# A nanobody for the ATP synthase epsilon chain

How do you hold on to a protein surface that is part oil and part acid? Our site, on the ATP synthase epsilon chain from Actinomycetes, is built largely of strands, with hydrophobic side chains lying beside aspartates. A binder has to cover the first kind without burying the second away from water and polar partners.

Here is the target: MALTVQIVGPDRTLWSGDAASVSVPAADGVLGILPGRQPVLAVLRPGKVTISQSGGASESVDIQGGFVSFDDDDVMIVVDEQDERRADNAEAAVEH

And here is our starting nanobody: QVQLAESGGGLVQAGGSLRLSCAASGRISDFFFMGWFRQAPGKERDFVAGITISSDKTYYADSVKGRFTITRDNYKNTLYLQMDSLKPEDTAVYYCKGIKATDGGIQPTSVWGQGTLVTVSS

Here is the predicted structure of the unmutated complex.
Amino acid sequence: MALTVQIVGPDRTLWSGDAASVSVPAADGVLGILPGRQPVLAVLRPGKVTISQSGGASESVDIQGGFVSFDDDDVMIVVDEQDERRADNAEAAVEH
Amino acid sequence: QVQLAESGGGLVQAGGSLRLSCAASGRISDFFFMGWFRQAPGKERDFVAGITISSDKTYYADSVKGRFTITRDNYKNTLYLQMDSLKPEDTAVYYCKGIKATDGGIQPTSVWGQGTLVTVSS
Repeated sequence: MALTVQIVGPDRTLWSGDAASVSVPAADGVLGILPGRQPVLAVLRPGKVTISQSGGASESVDIQGGFVSFDDDDVMIVVDEQDERRADNAEAAVEH
Repeated sequence: QVQLAESGGGLVQAGGSLRLSCAASGRISDFFFMGWFRQAPGKERDFVAGITISSDKTYYADSVKGRFTITRDNYKNTLYLQMDSLKPEDTAVYYCKGIKATDGGIQPTSVWGQGTLVTVSS
């Protein structure tokens, strides 16, 4: 089972796809989101959103704030302004 | 228990326009965020456009920016999606979603409409 993830800014989608897990910089600390987790709505502080795949690859998106909404295995992260995207941040060798 | 009902879908030629409406059974000012999503056959439900209700900030997917416009009318408790310059790849069932925080603001309640079909012929 996988998460459907979208990270959206005012002008564009910053990241979209499936993921095994997502970590977000919530006000209380890093919040981990896995399939089947209870619904959550949280305000995000500056930090990294980390998107992890089942094969071990991960990507991150730096954000300056926003919120996350999670339910029904759908993760939607809405960011306040366009952040620099780390499109080349693949940590593990994953063929797809 | 607020309900959302979409309307305005239908068949349209490529290059045409449609306006979707999402009528709420309660006040949309009670939502934190509202948006439009779409699901094409065999695909996952994708984000289209959204708006934060308190700040009126708008958000668009790359594929629709410049062609679609999200608006709302708090008086009529209705969210709109104006779709211009429609393309065959815009064919999908379009869903309205609202996100309310529950009493302490910790757990969301997501509300979905039933969906309205948009078909764009080439």

We number each chain sequentially, without an antibody numbering scheme. Every structure and outcome here comes from computation, and nothing has been measured. In each trial, a script makes substitutions in the parent sequence, meaning the best nanobody so far.

## The acidic patch and the strands beside it

Trial 1 is T58N/K97R. The binder's T58, in CDR2, grazes target P10, while K97, in CDR3, forms a salt bridge with target D71. The variant is one to drop, predicted to bind worse. The model cannot place it reliably. Arginine keeps the charge, so its shape may be at fault, or the asparagine may be.

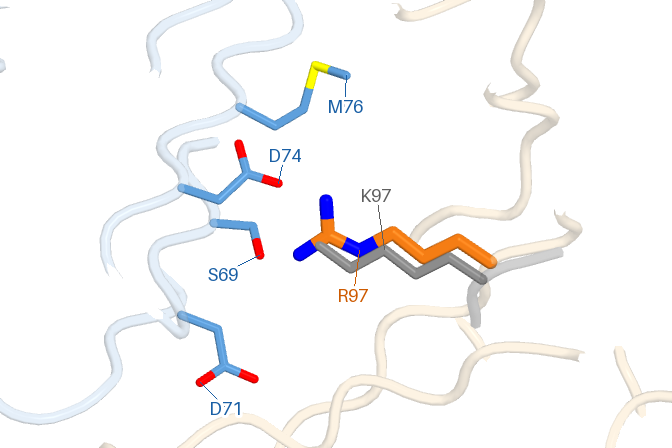
K97R beside target D71 and D74, with the old side chain gray, the new one orange and the target's residues blue. Only one of the repeated predictions is pictured each time, with dashes for its possible hydrogen bonds; the description keeps to bonds found in a majority of the models.

Trial 2 is T58S/Y59K/A101M/S110G. Next to T58, the binder's Y59 lies against target V8, G9, P10 and V78. In CDR3, A101 has no lasting contact, and S110 hydrogen-bonds to target D71. With these substitutions, predicted affinity falls sharply, and no dependable binding geometry emerges. Putting a charged lysine on a nonpolar surface is one plausible cause.

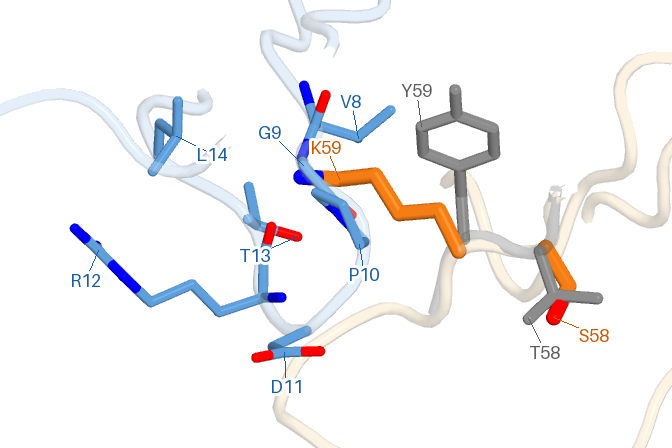
Y59K and T58S near target V8, G9 and P10, overlaid on the parent's pose.

Trial 3, F33L/S110Y, changes that same serine along with a CDR1 phenylalanine that rests on target F67, M76 and V78. The modelled complex appears much less stable than the parent's, and its arrangement is uncertain. Leucine may cover too little of the hydrophobic patch, or tyrosine may fit poorly beside target D71.

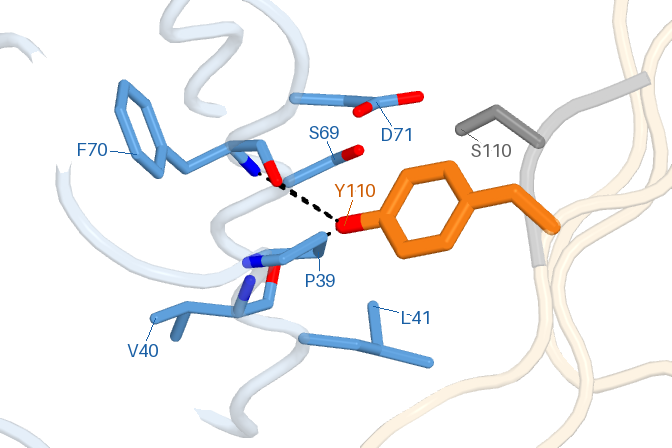
S110Y near target S69, F70 and D71.

Trial 4 is P108A/S110H, both in CDR3. The proline leans on target P39, V40 and L41, and the serine has its bond to target D71. This variant is a keeper, predicted to bind better, and becomes the parent sequence.

A108 now touches target S69. H110 hydrogen-bonds to that serine, fits against target S69, F70, D71 and D74, and bonds to D71 through its backbone. Binder K97 gains a salt bridge to target D74, and binder K65 one to target D11, although binder I99 leaves target L41. Histidine offers both a flat surface and polar nitrogens, which probably suits this acidic patch, but we cannot separate its effect from the alanine's.

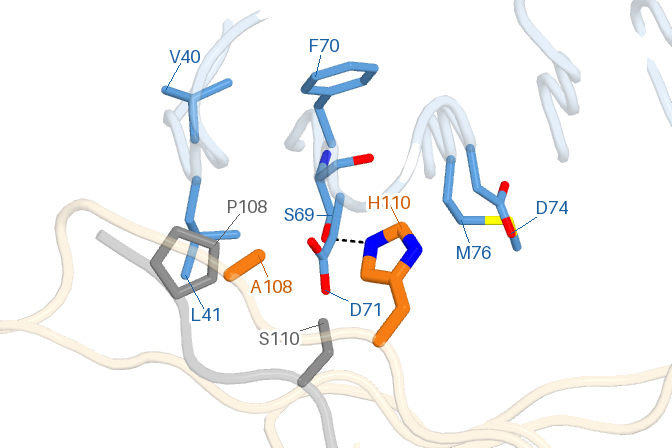
S110H and P108A with target L41, S69, F70, D71 and D74.

Trial 5 is K57H/A101W/A108H/H110S. The binder's K57 now only brushes target P10, D80 and E81, and A101 brushes target L41, while A108 and H110 sit at target S69. We expect affinity to drop steeply, and the model finds no convincing placement. Losing the ring at 110 could explain that, as could crowding by larger residues at 101 and 108.

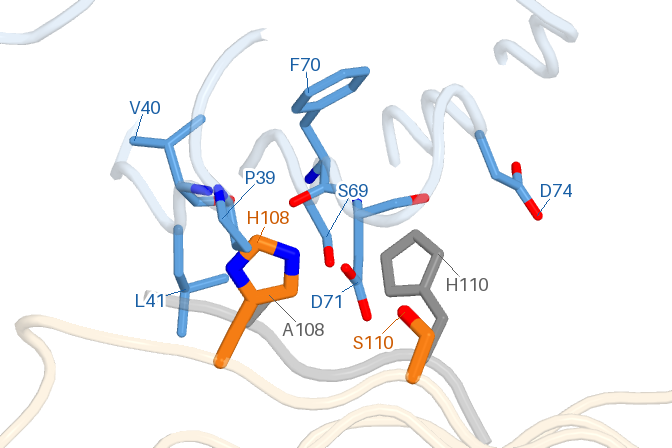
H110S and A108H near target L41, S69 and D71, overlaid on the parent's pose.

## The hydrophobic surface under CDR1 and CDR2

Trial 6 is F32Y/Y59T. The binder's F32 lies on target L41 and F67, and Y59 covers the stretch around target P10. The computed complex looks far less stable, with no well-defined orientation. A hydroxyl at 32 may be unwelcome among hydrocarbons, and threonine probably cannot span the surface that tyrosine does.

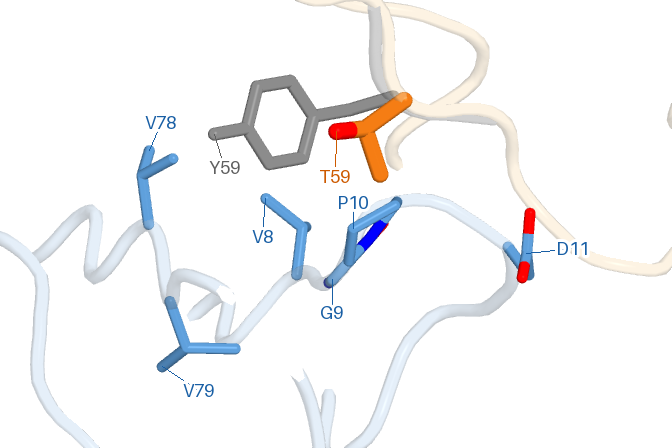
Y59T near target V8, P10 and V78, overlaid on the parent's pose.

Trial 7, Y59F/G105A, takes the hydroxyl off that tyrosine and adds a methyl group to a CDR3 glycine that skims target L41. We drop this variant, as its predicted binding is much worse. It cannot be positioned with confidence. These are small changes, and the parent's contacts do not explain so large a loss.

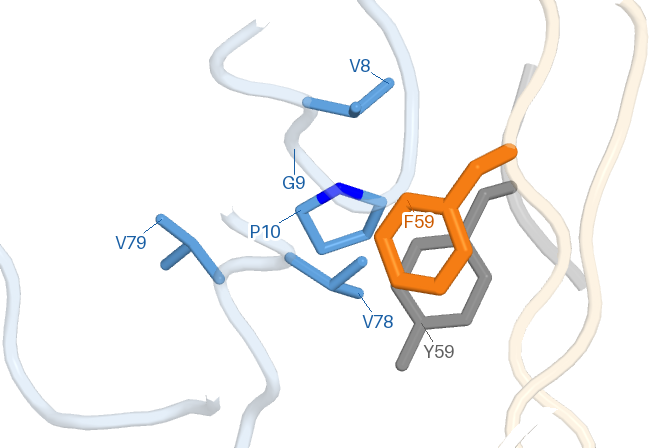
Y59F with target V8, G9, P10, V78 and V79.

Trial 8 is F32I/G105W, changing the phenylalanine on target L41 and F67 and the same glycine. Here predicted affinity increases, and we have a new parent sequence.

I32 keeps the phenylalanine's partners, while W105 settles against target L41 and V43. Extra nonpolar cover around that leucine is a reasonable explanation, though either substitution could be responsible. Binder Y59 also gains a hydrogen bond to the backbone of target V79. Since position 105 can hold a tryptophan, the missing tyrosine hydroxyl becomes the likelier suspect in trial 7.

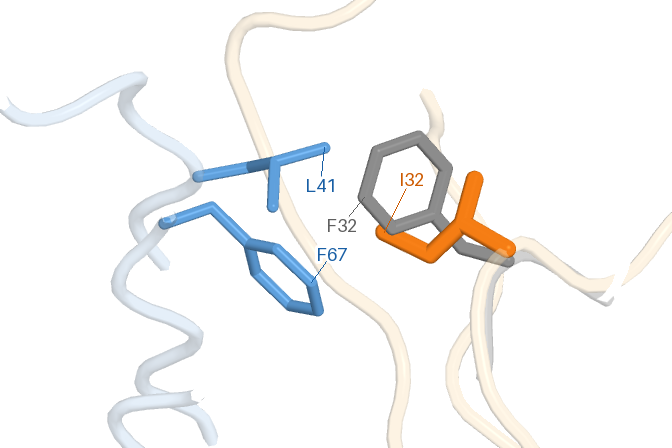
F32I against target L41 and F67.

## CDR3 along the target's backbone

Trial 9 is I106L/H110S. The binder's I106 makes a backbone-to-backbone hydrogen bond with target L41, and H110 occupies the patch from target S69 to D74. The modelled complex appears far less stable than the parent's.

This time we can inspect the contacts. L106 preserves the backbone bond, and S110 bonds to target D71, but the histidine's broad contact and its bond to target S69 are gone. That points to position 110, and suggests that hydrogen bonding to the aspartate cannot replace the ring.

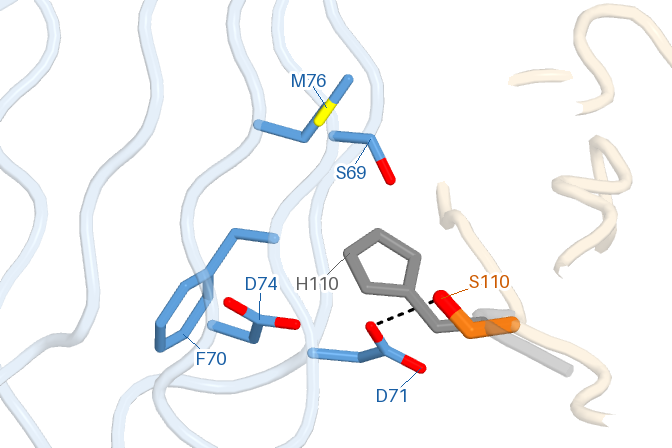
H110S with target S69, F70, D71 and D74.

Trial 10 is T52I/D103P/I106A/Q107T. The binder's T52, in CDR2, and D103, in CDR3, have no consistent contact. I106 has its backbone bond, and Q107 rests on target P39. This variant is predicted to bind better, so all its substitutions go into the parent sequence.

A106 keeps the bond to target L41, which needs no large side chain, and T107 stays on target P39. I52 just reaches target V78, P103 stays clear, and A108 leaves target S69. These contacts hardly explain the gain. Proline might stiffen the loop, or removing an aspartate might ease repulsion from this acidic target.

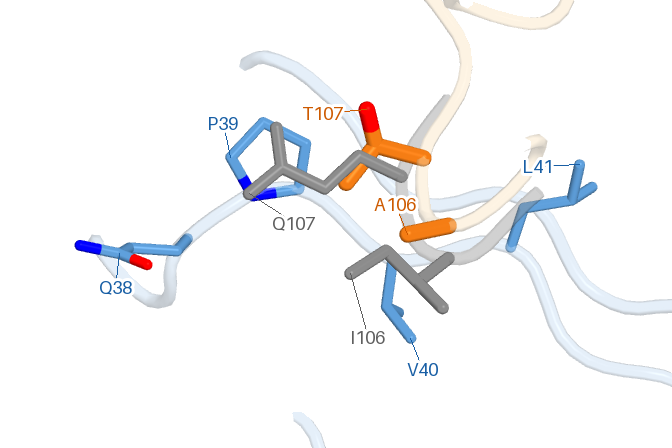
Q107T and I106A beside target P39, V40 and L41.

## Around target P10 and L41

Trial 11 is I32N/Y59L. The binder's I32 contacts target L41 and F67, and Y59 both covers target P10 and bonds to the backbone of V79. Expected affinity decreases greatly, and the docking is unresolved. Asparagine is probably too polar for its neighbours, and leucine has neither ring nor hydroxyl.

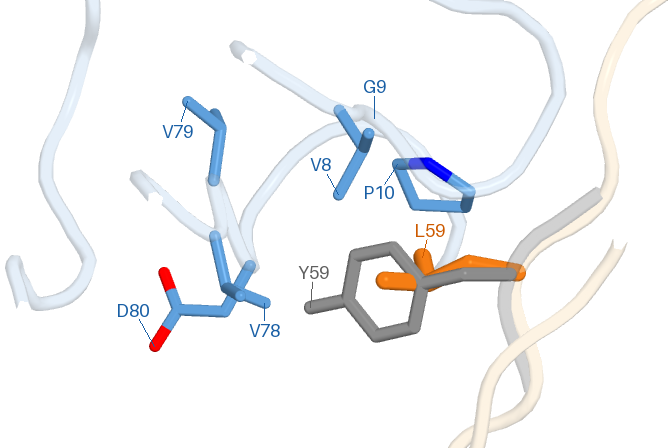
Y59L near target P10, V78 and V79, overlaid on the parent's pose.

Trial 12, I32V/Y59W/A106P/T109H, changes those same positions, plus the CDR3 alanine bonded to target L41 and a threonine at the fringe of target D71. The computed complex appears much less stable and has no trustworthy geometry. Proline lacks a backbone NH, so it could disrupt the pairing at 106, and tryptophan may be unable to reproduce the tyrosine's fit.

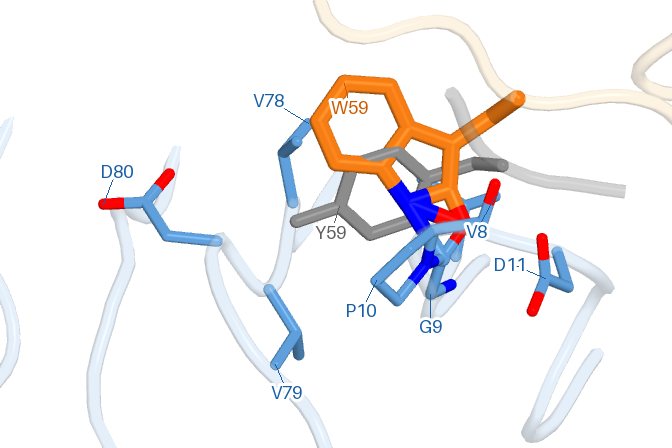
Y59W with target V8, P10, V78 and V79.

Trial 13 is Y59F/T107S/A108L/H110N. Besides Y59 and H110, it alters T107, on target P39, and A108, now on target L41. H110 by this stage also hydrogen-bonds to target D74. The variant goes, with far worse predicted binding and no secure placement. Phenylalanine cannot bond to target V79, and asparagine lacks the histidine ring, so both are plausible contributors.

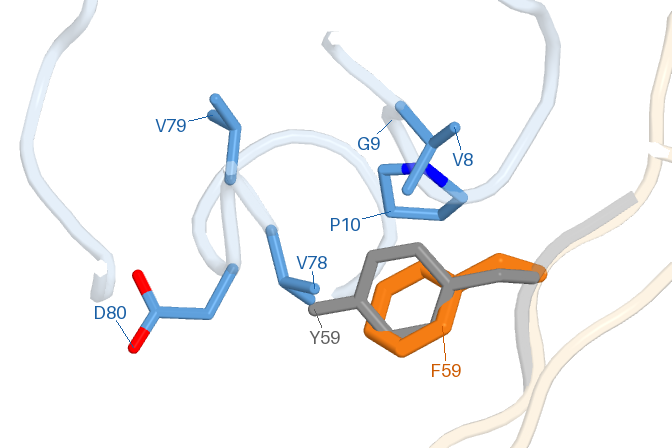
Y59F near target P10, V78 and V79, overlaid on the parent's pose.

## Charged partners and the central strands

Trial 14 is K57R/H110S, changing the lysine at the margin of target D80 and E81 and the histidine bonded to target S69 and D74. Affinity will probably fall a long way, according to the model, which leaves the orientation unsettled. Arginine conserves the charge at a peripheral position, so suspicion falls again on the serine.

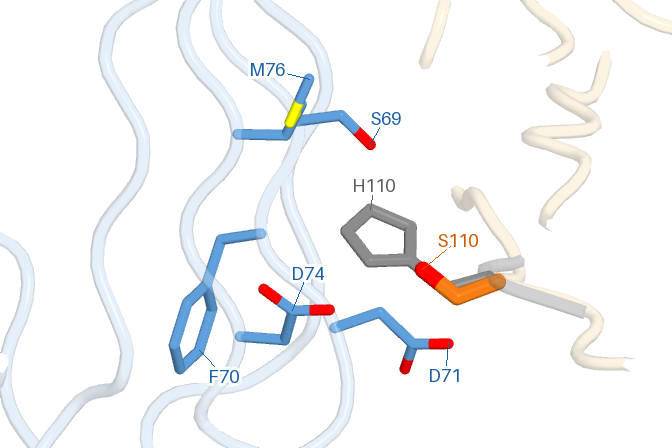
H110S near target S69, D71 and D74, overlaid on the parent's pose.

Trial 15 is Y59N/K97M/W105I/A108H. The binder's Y59 covers target P10, and K97 pairs with target D74. A108 sits on target L41, which W105 now only grazes. The predicted complex looks far less stable, and we get no reliable structure. Giving up both an aromatic contact and a salt bridge is a likely reason.

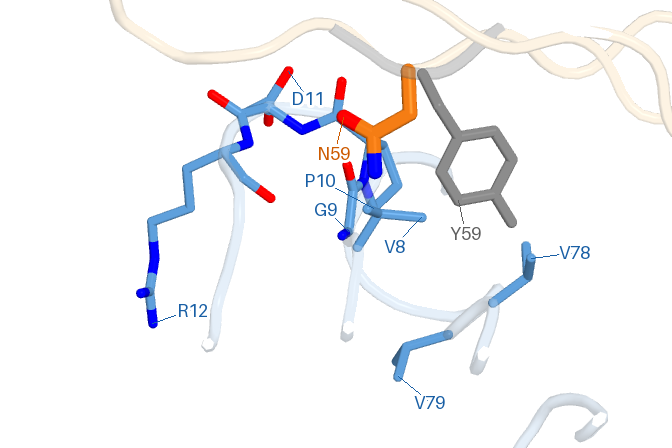
Y59N near target V8, P10 and V79, overlaid on the parent's pose.

Trial 16, F33A/K97D, replaces the ring on target F67, M76 and V78 and the lysine paired with target D74. We discard this variant, predicted to bind much worse, with its position left in doubt. Alanine probably leaves a hydrophobic gap, while aspartate would face another negative charge.

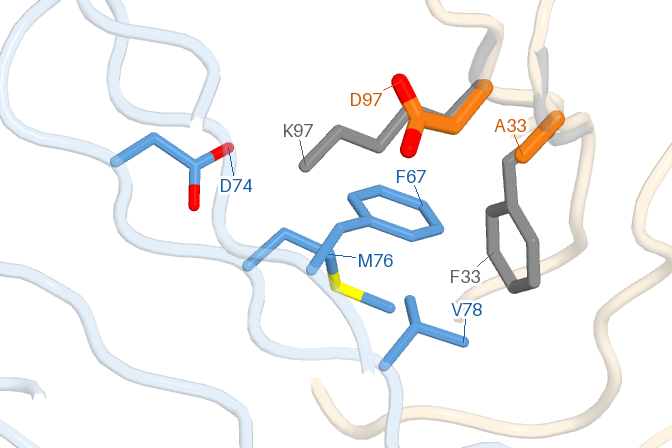
F33A and K97D near target F67, D74, M76 and V78, overlaid on the parent's pose.

Trial 17 is K57R/W105G/A106Y/H110S. The binder's K57 and W105 touch the target lightly, A106 bonds to the backbone of target L41, and H110 fills the acidic patch. Predicted affinity drops sharply.

R57 remains peripheral, and G105 has no persistent contact. Y106 loses the backbone bond, and S110 only skims target S69. Binder I32 also comes off target F67, and binder I99 off target M76. Losing both CDR3 attachments seems to loosen the neighbouring hydrophobic contacts.

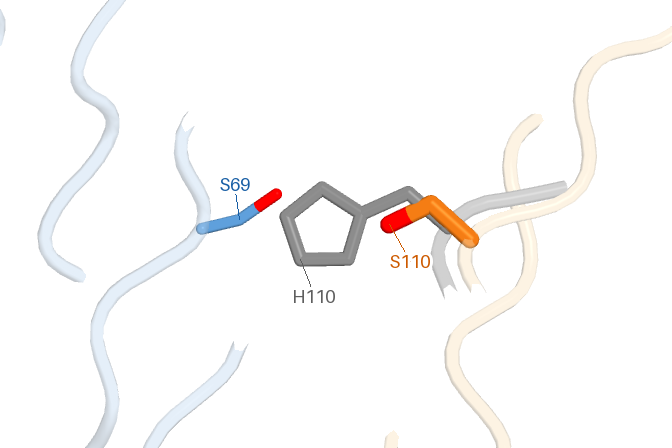
H110S beside target S69, with the parent overlaid on the variant's pose.

Trial 18, K57G/Y59I, changes the peripheral CDR2 lysine and the tyrosine bonded to target V79. The modelled complex appears far less stable, with no clear way to dock. Isoleucine is hydrophobic, but that alone probably cannot replace a flat ring with a polar tip. Glycine may also loosen the loop.

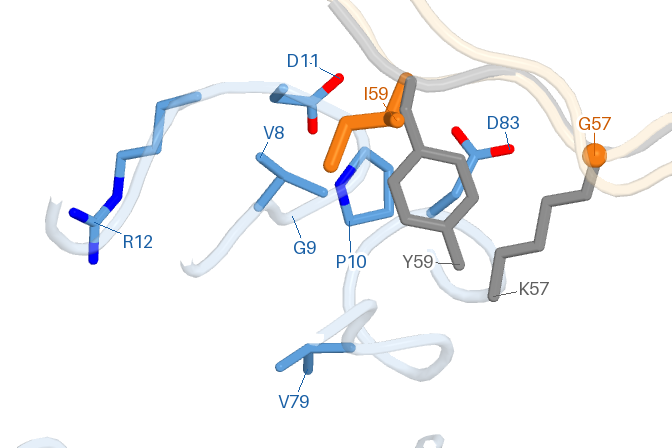
Y59I and K57G near target V8, P10 and V79, overlaid on the parent's pose.

Trial 19 is I32Y/I99T. The binder's I32 lies on target L41 and F67, and I99, in CDR3, on target S69 and M76. This variant is set aside, as predicted binding is much worse and no credible arrangement appears. Both substitutions bring hydroxyls into largely nonpolar contacts, where shedding water may be costly.

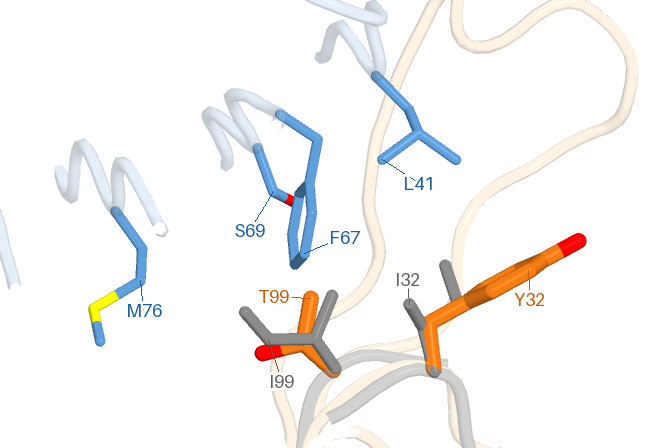
I32Y and I99T near target L41, F67, S69 and M76, overlaid on the parent's pose.

## What this surface asks for

The best design comes from trial 10 and carries F32I/T52I/D103P/G105W/I106A/Q107T/P108A/S110H. It is predicted to bind far better than the starting nanobody, through a confidently modelled interface.

Its sequence is: QVQLAESGGGLVQAGGSLRLSCAASGRISDFIFMGWFRQAPGKERDFVAGIIISSDKTYYADSVKGRFTITRDNYKNTLYLQMDSLKPEDTAVYYCKGIKATPGWATATHVWGQGTLVTVSS

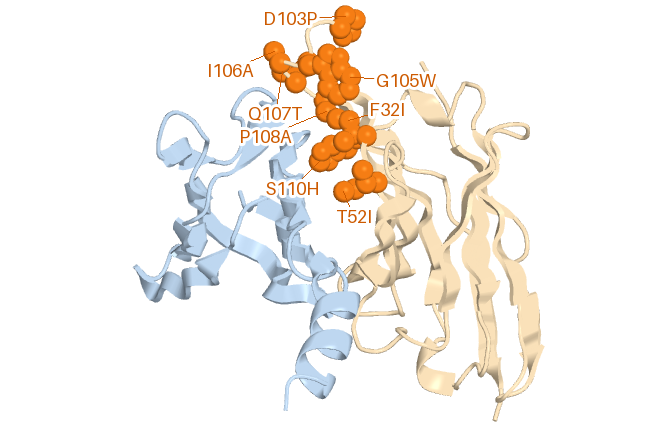
The final complex, with the target pale blue, the binder pale orange and the substituted side chains as orange spheres.

The predictions favor a hydrophobic centre: binder I32 on target L41 and F67, F33 on target F67, M76 and V78, and I99 on target M76. The binder's framework residues F37 and F47 extend that cover, and Y60 pairs with the backbone of target P10 and R12.

On one flank they favor tyrosine at binder position 59, with its ring over target V8, G9, P10 and V78 and a bond to the backbone of V79. On the other they favor histidine at 110, against target S69, F70, D71 and D74, with a lysine at 97 to meet D74. CDR3 should keep its backbone bond from 106 to target L41, for which alanine is enough.

Because substitutions always come in groups, these preferences remain inferences. The predictions argue against polar residues at binder position 32, smaller ones at 33, loss of the lysine at 97, and replacement of Y59 or H110, even by a close chemical relative.